Interviewer: The target is a bacterial co-chaperone DjlA N-terminal domain-containing protein: MLDWNKIKDKTSQFISDAGQKIRQYTPESFSKEKKFVNSLVISMALMTMADKKASTEEVVAAIDLIKDIDEIKDLNMTTDAIELYELHIEELSKVIDNPTKWILTEAKLLSELSKMQAYPEYPPMIEALVNHIANVDGHLDETEAQMQKKILVAISK

The starting nanobody, numbered sequentially rather than by an antibody scheme, is: EVQLVESGGGLVKPGGSLRLSCAASGFTFSNNIIAWFRQAPGKEREFVSAILISGFTRYARSVKGRFTISRDNAKNSLYLQMNSLRAEDTAVYYCAADVEYRPVLRAEYYDYWGQGTLVTVSS

The predicted pose of the binder on its target:
Amino acid sequence: MLDWNKIKDKTSQFISDAGQKIRQYTPESFSKEKKFVNSLVISMALMTMADKKASTEEVVAAIDLIKDIDEIKDLNMTTDAIELYELHIEELSKVIDNPTKWILTEAKLLSELSKMQAYPEYPPMIEALVNHIANVDGHLDETEAQMQKKILVAISK
Amino acid sequence: EVQLVESGGGLVKPGGSLRLSCAASGFTFSNNIIAWFRQAPGKEREFVSAILISGFTRYARSVKGRFTISRDNAKNSLYLQMNSLRAEDTAVYYCAADVEYRPVLRAEYYDYWGQGTLVTVSS
Repeated sequence: MLDWNKIKDKTSQFISDAGQKIRQYTPESFSKEKKFVNSLVISMALMTMADKKASTEEVVAAIDLIKDIDEIKDLNMTTDAIELYELHIEELSKVIDNPTKWILTEAKLLSELSKMQAYPEYPPMIEALVNHIANVDGHLDETEAQMQKKILVAISK
Repeated sequence: EVQLVESGGGLVKPGGSLRLSCAASGFTFSNNIIAWFRQAPGKEREFVSAILISGFTRYARSVKGRFTISRDNAKNSLYLQMNSLRAEDTAVYYCAADVEYRPVLRAEYYDYWGQGTLVTVSS
């Protein structure tokens, strides 16, 4: 049986169509735990897009990794994490051909990571994830190494 | 060798429904961005709907609430359920796939295209 409230809500929601900004992304309103999950997937998105491109295969691999992160599973936030990860990848992909917008977008994401300094338990977890990603590829190329450094600097201060 | 084949087009009265299908060979839909585009006579090809890698969907404003995109990974197929059809929905509908993660709205970012299926909404 169709739920009229769910149908009405879907038809009345303001959704980012065709790559428009998503009004619902308001990280300041996230719970402490959702801010942490967001920081993990921001780090993953920055590493995925370190060379300003991503194959769909790389995105699939990152999504599969998110499903295996116990810290996210224990919070029951795996679906939220996957949504946030793909949101960040989508937003980064829109600006790869505009160096100024790229730098601003990257800085905004790194600024979100720096907020995790307020929670002493979170930066070590973010660092462990980023180091794991860097090692899974076998060789860390220059763009990934630079992004890894930026992330570690952002969370350490 | 990649092939995308659309089916399910036809003639339908205003207010009616159709279900379009796109079958892929030589290509795995579940790991890629897949989308529907349409082209009305004398107009440019325009975005209709996409399904992202995670399964989330995007819709053009003109079709939101009336059309539903879905994917069946076991059958390697993409679907578009079109309800409450209007005369302005008359177009050739194309299935497209992108293997580089690029913005879904831009037709030029899609690597593979089907030949299209005609939908005519008319009394």

Designer: Every structure and effect on binding here is computed, not measured.

Interviewer: Does the F56D, Y59N, V104I mutant bind better or worse?

Designer: Binder F56 rests on target E83, Y59 grazes target D17 and A18, and V104 has no lasting contact. Predicted binding is far worse, with no reliable pose. An aspartate near E83 could be repelled, though any of the three may contribute.

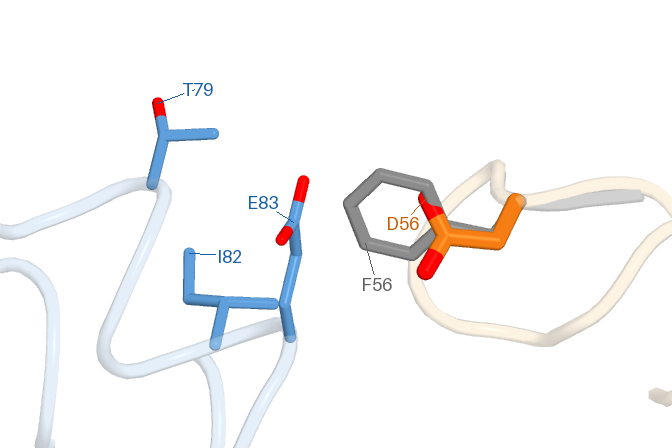
F56D on the parent's pose near target T79, I82 and E83, with the old side chain gray, the new orange and the target's residues blue. Only one of the repeated predictions is pictured each time, with dashes for its possible hydrogen bonds; some don't hold up in repeat predictions, and the text doesn't count them.

Interviewer: Is V99A with Y101H favourable?

Designer: In CDR3, V99's backbone hydrogen-bonds to target T56. Y101 bonds to target A54 and E86 and lies against V59, I89 and E90. The pair is predicted to be highly unfavourable, and no clear pose emerges. Histidine probably cannot span tyrosine's contacts, but its effect isn't isolated.

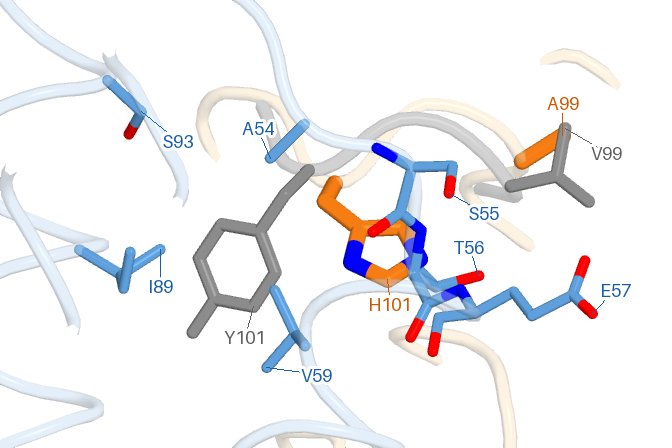
V99A and Y101H on the parent's pose near target A54, T56, V59 and I89.

Interviewer: Are N32T, L52Q and E100D an improvement?

Designer: N32 hydrogen-bonds to target T56, L52 leans on target E86, and E100 skims target A54 to T56. The prediction is a large regression, without a dependable placement. Losing leucine's nonpolar packing is one possible cause.

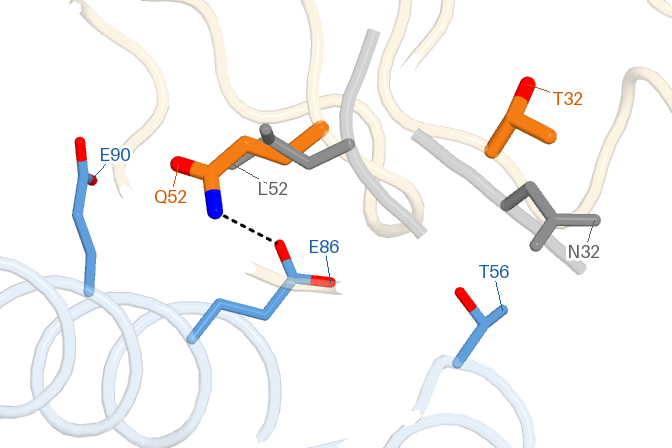
L52Q and N32T with target T56, E86 and E90.

Interviewer: Does S54K alone enhance binding?

Designer: S54, in CDR2, hydrogen-bonds to target E86 through both backbone and side chain. Lysine sharply reduces predicted binding and leaves the pose uncertain. Despite its complementary charge, it is probably too long for a spot where a small hydroxyl fits.

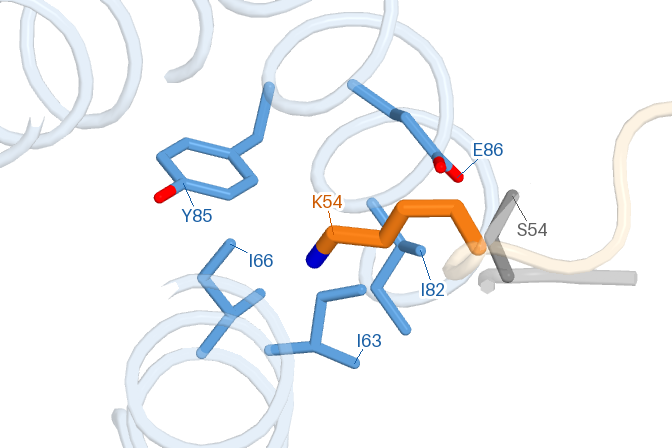
S54K on the parent's pose near target I63, I82 and E86.

Interviewer: True or false: V99T boosts affinity.

Designer: V99 holds target T56 through its backbone. False; predicted affinity stays about level, and the parent sequence is kept. Threonine makes the same bonds, presumably because it resembles valine in shape and leaves the backbone in place.

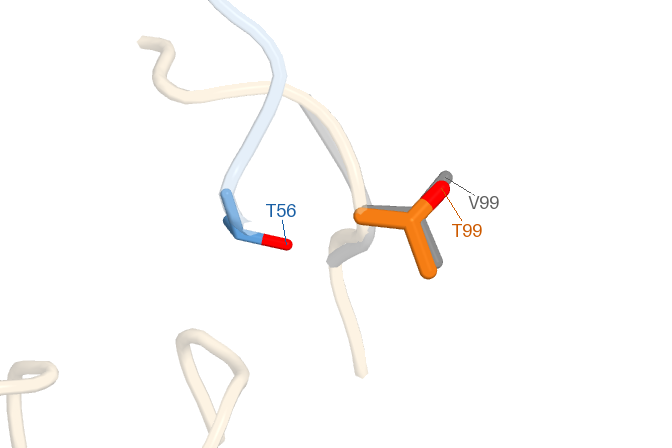
V99T beside target T56.

Interviewer: Y101L with P103D: better, worse or equivalent?

Designer: Y101 bridges target A54 and the helix bearing E86, while P103 sits against target S93 and K94. A much worse binder is predicted, with no settled pose. Leucine lacks the ring and hydroxyl, and aspartate lacks proline's rigidity; either loss could unsettle CDR3.

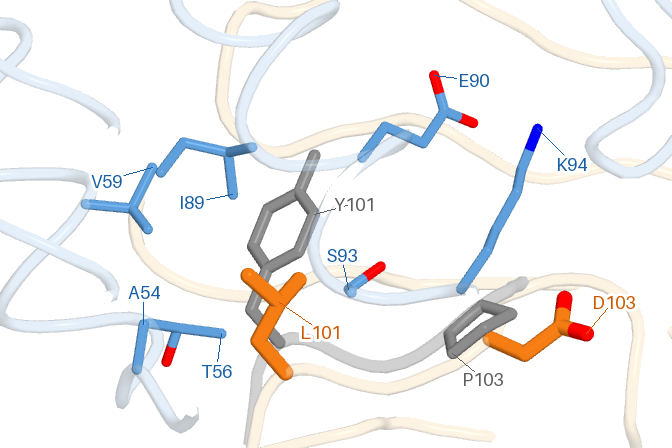
Y101L and P103D on the parent's pose near target A54, I89, S93 and K94.

Interviewer: Does N32A with I53L bind better or worse?

Designer: N32 bonds to target T56. I53 touches target T56, V59, V60 and I63, and its backbone bonds to E86. Better; predicted binding improves, and this becomes the parent sequence. A32 only brushes T56, L53 keeps all those contacts except I63, and binder I33 now meets T56. The loops may fit more comfortably, though neither substitution can be credited alone.

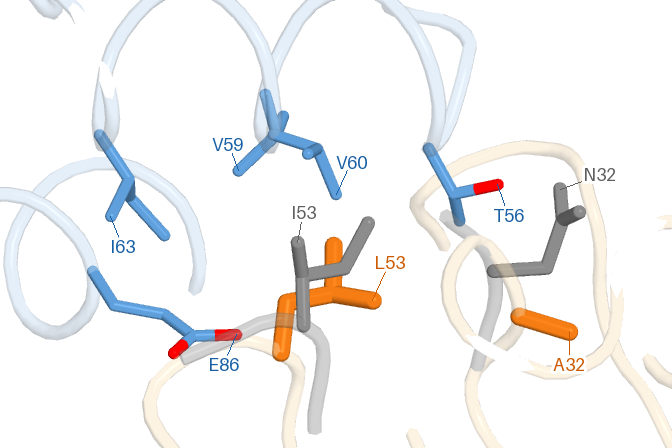
I53L and N32A with target T56, V59, V60, I63 and E86.

Interviewer: Are N31Y, D98L and E100G favourable?

Designer: N31 touches target V60 and bonds through its backbone to T56. D98 grazes T56, and E100 now rests on target S55. Yes, the prediction is favourable, and all three carry forward. Y31 adds contact with target E57, while L98 and G100 hardly reach the target. Binder R102 gains a salt bridge to target D97, and F56 trades target E83 for R23. Tyrosine's broader surface may help, but so may these indirect changes.

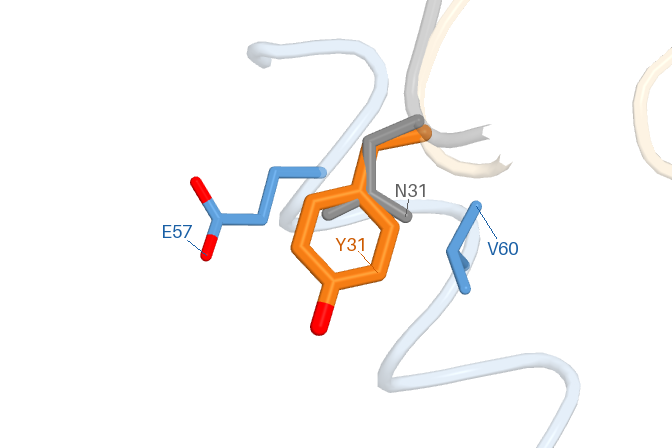
N31Y with target E57 and V60.

Interviewer: Do F56R, Y101L and L105Y improve on that?

Designer: F56 lies against target I22 and R23, Y101 retains its broad contacts, and L105 has no steady partner. No, the model gives a severe regression and no trustworthy pose. Losing Y101 is a likely cause, and arginine beside target R23 could add repulsion.

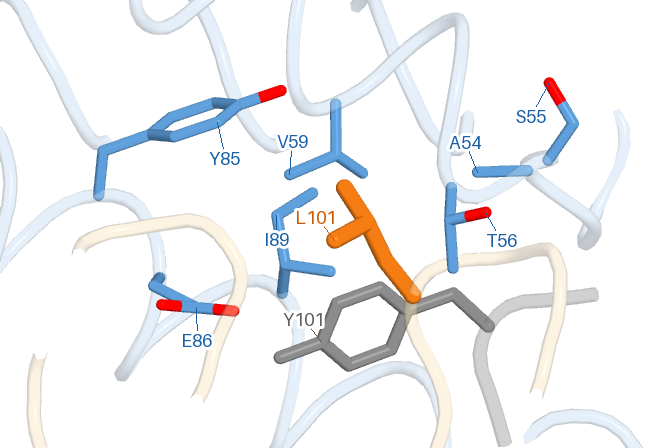
Y101L on the parent's pose near target A54, V59, E86 and I89.

Interviewer: Does the S54R, R58Y, G100N mutant enhance binding?

Designer: S54 bonds to target E86 and touches I82, R58 forms a salt bridge with target E90, and G100 skims target A54 to T56. No, expected binding falls steeply, leaving the placement unclear. Arginine may crowd position 54, and tyrosine cannot replace the salt bridge.

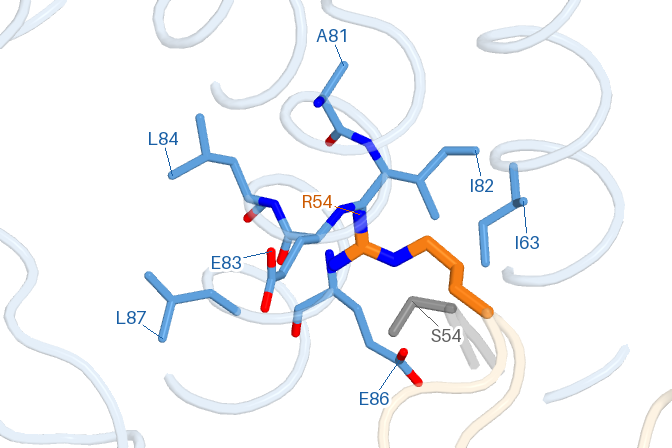
S54R on the parent's pose near target I63, I82 and E86.

Interviewer: True or false: L52T with F56L raises affinity.

Designer: L52 covers target E86 and E90, and F56 meets target I22 and R23. False; computed affinity goes far down, with no convincing pose. Both side chains shrink, so CDR2 may lose packing. Even charged target residues have carbon stretches that nonpolar groups can cover.

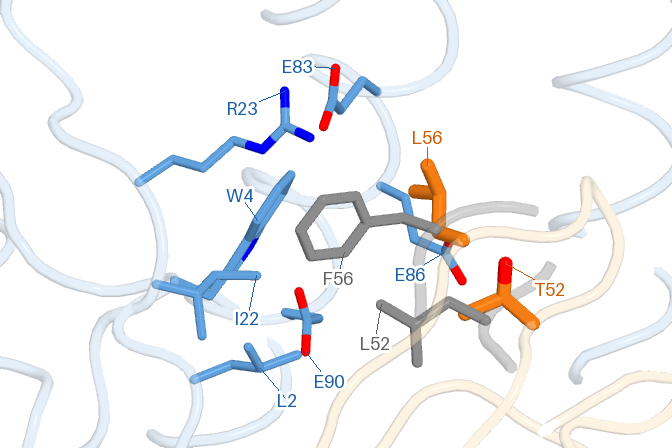
F56L and L52T on the parent's pose near target I22, R23, E86 and E90.

Interviewer: How do you rate R58P with Y59D?

Designer: R58 pairs with target E90, while Y59 has no regular contact. This is a far worse binder in the model, and its pose is unresolved. Proline removes the positive charge and may distort the strand, while aspartate adds negative charge against an acidic site.

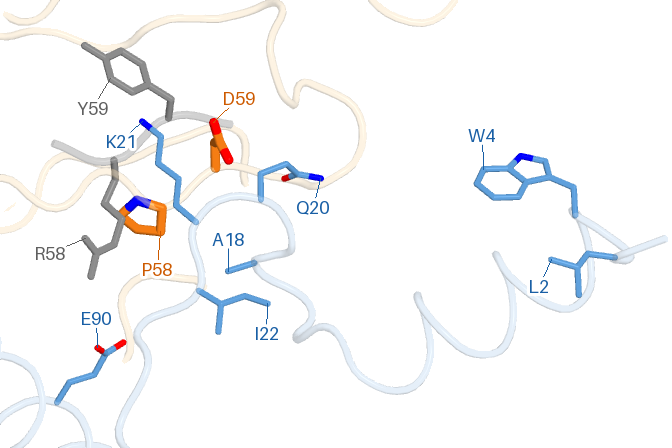
R58P and Y59D with target A18, Q20, I22 and E90.

Interviewer: Is binding better or worse with Y101R, L105I and R106N?

Designer: Of these, only Y101 steadily engages the target, including A54, V59, E86 and I89. Predicted binding is much worse, with no firm pose. That points tentatively to position 101, where a flexible, charged chain may replace a flat ring poorly.

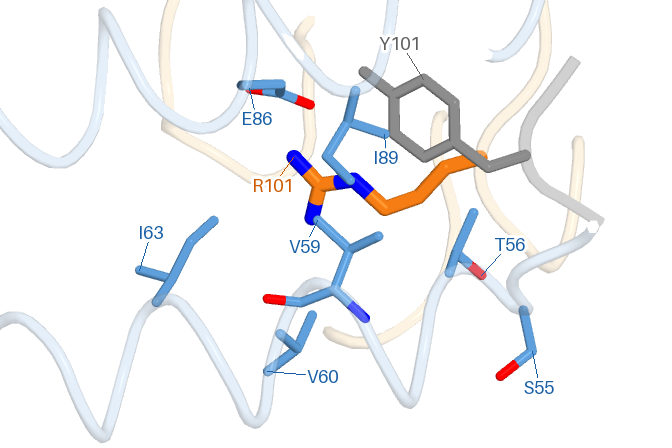
Y101R on the parent's pose near target V59, E86 and I89.

Interviewer: Is Y31W with L105T a favourable change?

Designer: Y31 lies on target E57 and V60 with a backbone bond to T56; L105 has no stable contact. No, it is predicted to be strongly unfavourable. Yet W31 keeps the same partners and T105 gains none, so the contacts don't explain the drop.

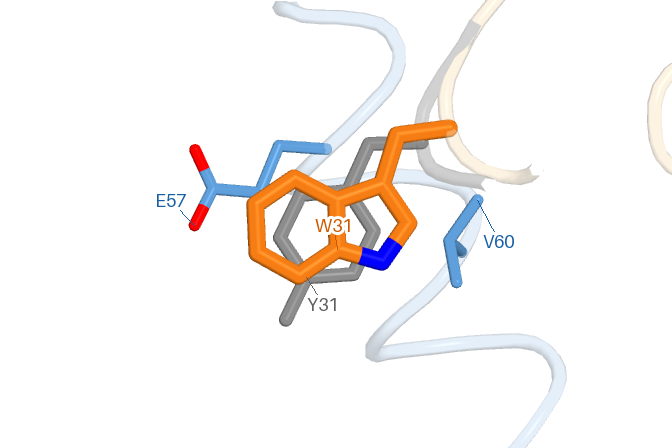
Y31W with target E57 and V60.

Interviewer: Is L53I with S54R an improvement?

Designer: L53 nestles against target T56, V59 and V60, and both it and S54 bond to target E86. No, a large regression is predicted, without a reliable pose. Isoleucine fits in the starting design, so suspicion falls on the long side chain at 54.

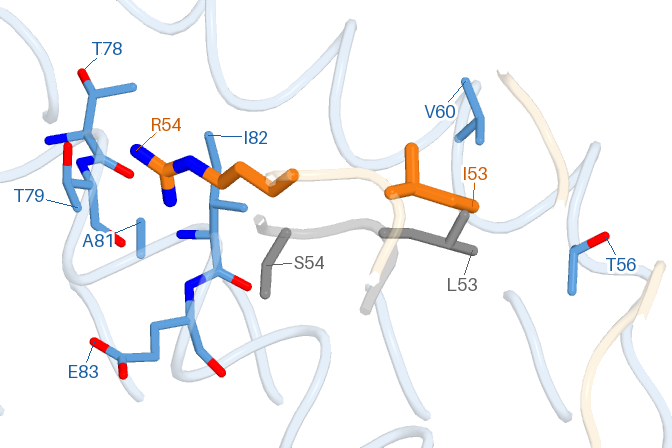
S54R and L53I on the parent's pose near target T56, V60, I82 and E83.

Interviewer: Does G100E enhance binding?

Designer: G100 only brushes target A54, S55 and T56. Yes, it enhances predicted binding and gives the new parent sequence. The restored glutamate rests on S55, and the pose shifts. It may add packing or steady the loop, which suggests the earlier gain comes despite E100G.

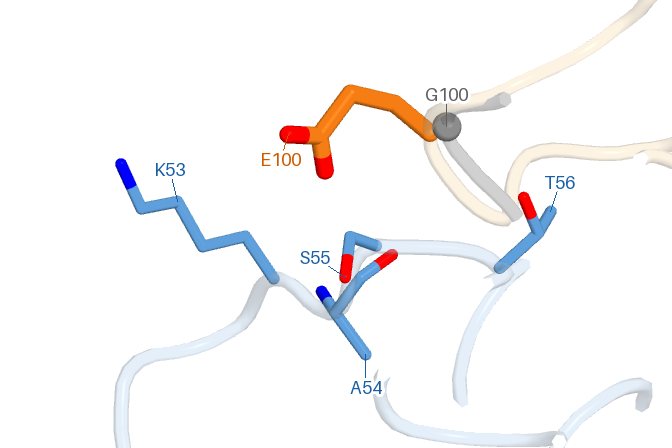
G100E with target K53, A54, S55 and T56.

Interviewer: True or false: I33L with L53R boosts affinity.

Designer: Both residues touch target T56, and L53 also covers target V59 and V60. False; modelled affinity plunges and the pose is uncertain. Burying arginine against two valines is probably costly, though I33L may contribute.

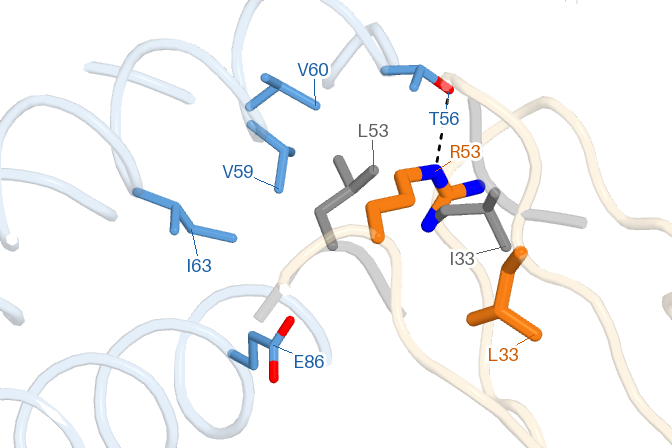
L53R and I33L with target T56, V59, V60 and I63.

Interviewer: Y31H, I33Y and Y59G: better, worse or equivalent?

Designer: Y31 covers target E57 and V60, I33 meets target T56, and Y59 lacks a steady contact. The prediction is a far worse binder with no clear placement. Histidine may cover less, tyrosine may crowd T56, and glycine may loosen CDR2; these effects can't be separated.

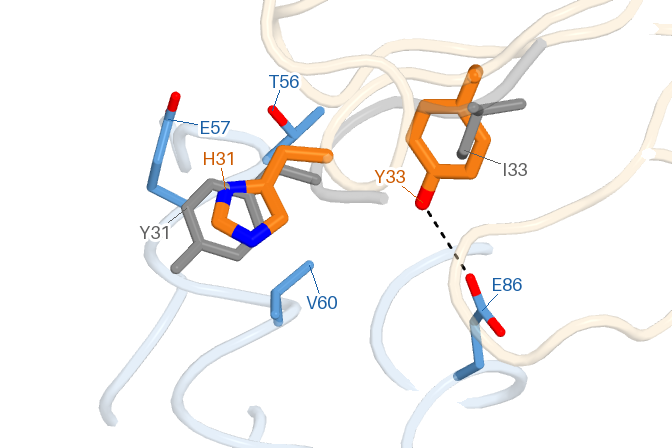
Y31H and I33Y with target T56, E57, V60 and E86.

Interviewer: Which design ranks highest overall?

Designer: The one carrying N31Y, N32A, I53L and D98L, predicted to bind far better than the start, with a confident interface: EVQLVESGGGLVKPGGSLRLSCAASGFTFSYAIIAWFRQAPGKEREFVSAILLSGFTRYARSVKGRFTISRDNAKNSLYLQMNSLRAEDTAVYYCAALVEYRPVLRAEYYDYWGQGTLVTVSS

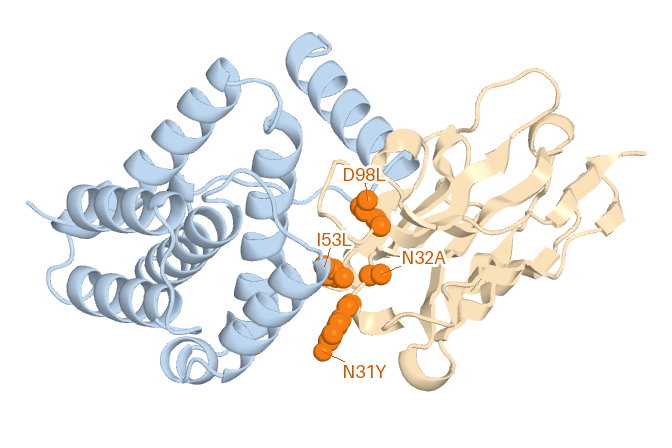
The final complex, with the target pale blue, the binder pale orange and side chains differing from the start as orange spheres.

Interviewer: What does this target want from a binder?

Designer: The predictions favour a grip centred on target T56 and E86. Binder backbones at 31 and 99 bond to T56, with valine or threonine equally acceptable at 99. A small serine at 54 and a tyrosine at 101 bond to E86, and that tyrosine also reaches target A54, V59 and I89.

Around them, the preferred design packs with aromatic Y31 and F56, aliphatic I33, L52 and L53, and P103. Glutamate beats glycine at 100, and binder R58 and R102 pair with target E90 and D97.

The predictions disfavour long, positive side chains at 54, despite the acidic partner. Mutants that replace Y101 or R58, put arginine at 53, or change L52 or F56 also fare badly, although each carries other substitutions, so those cautions are less certain.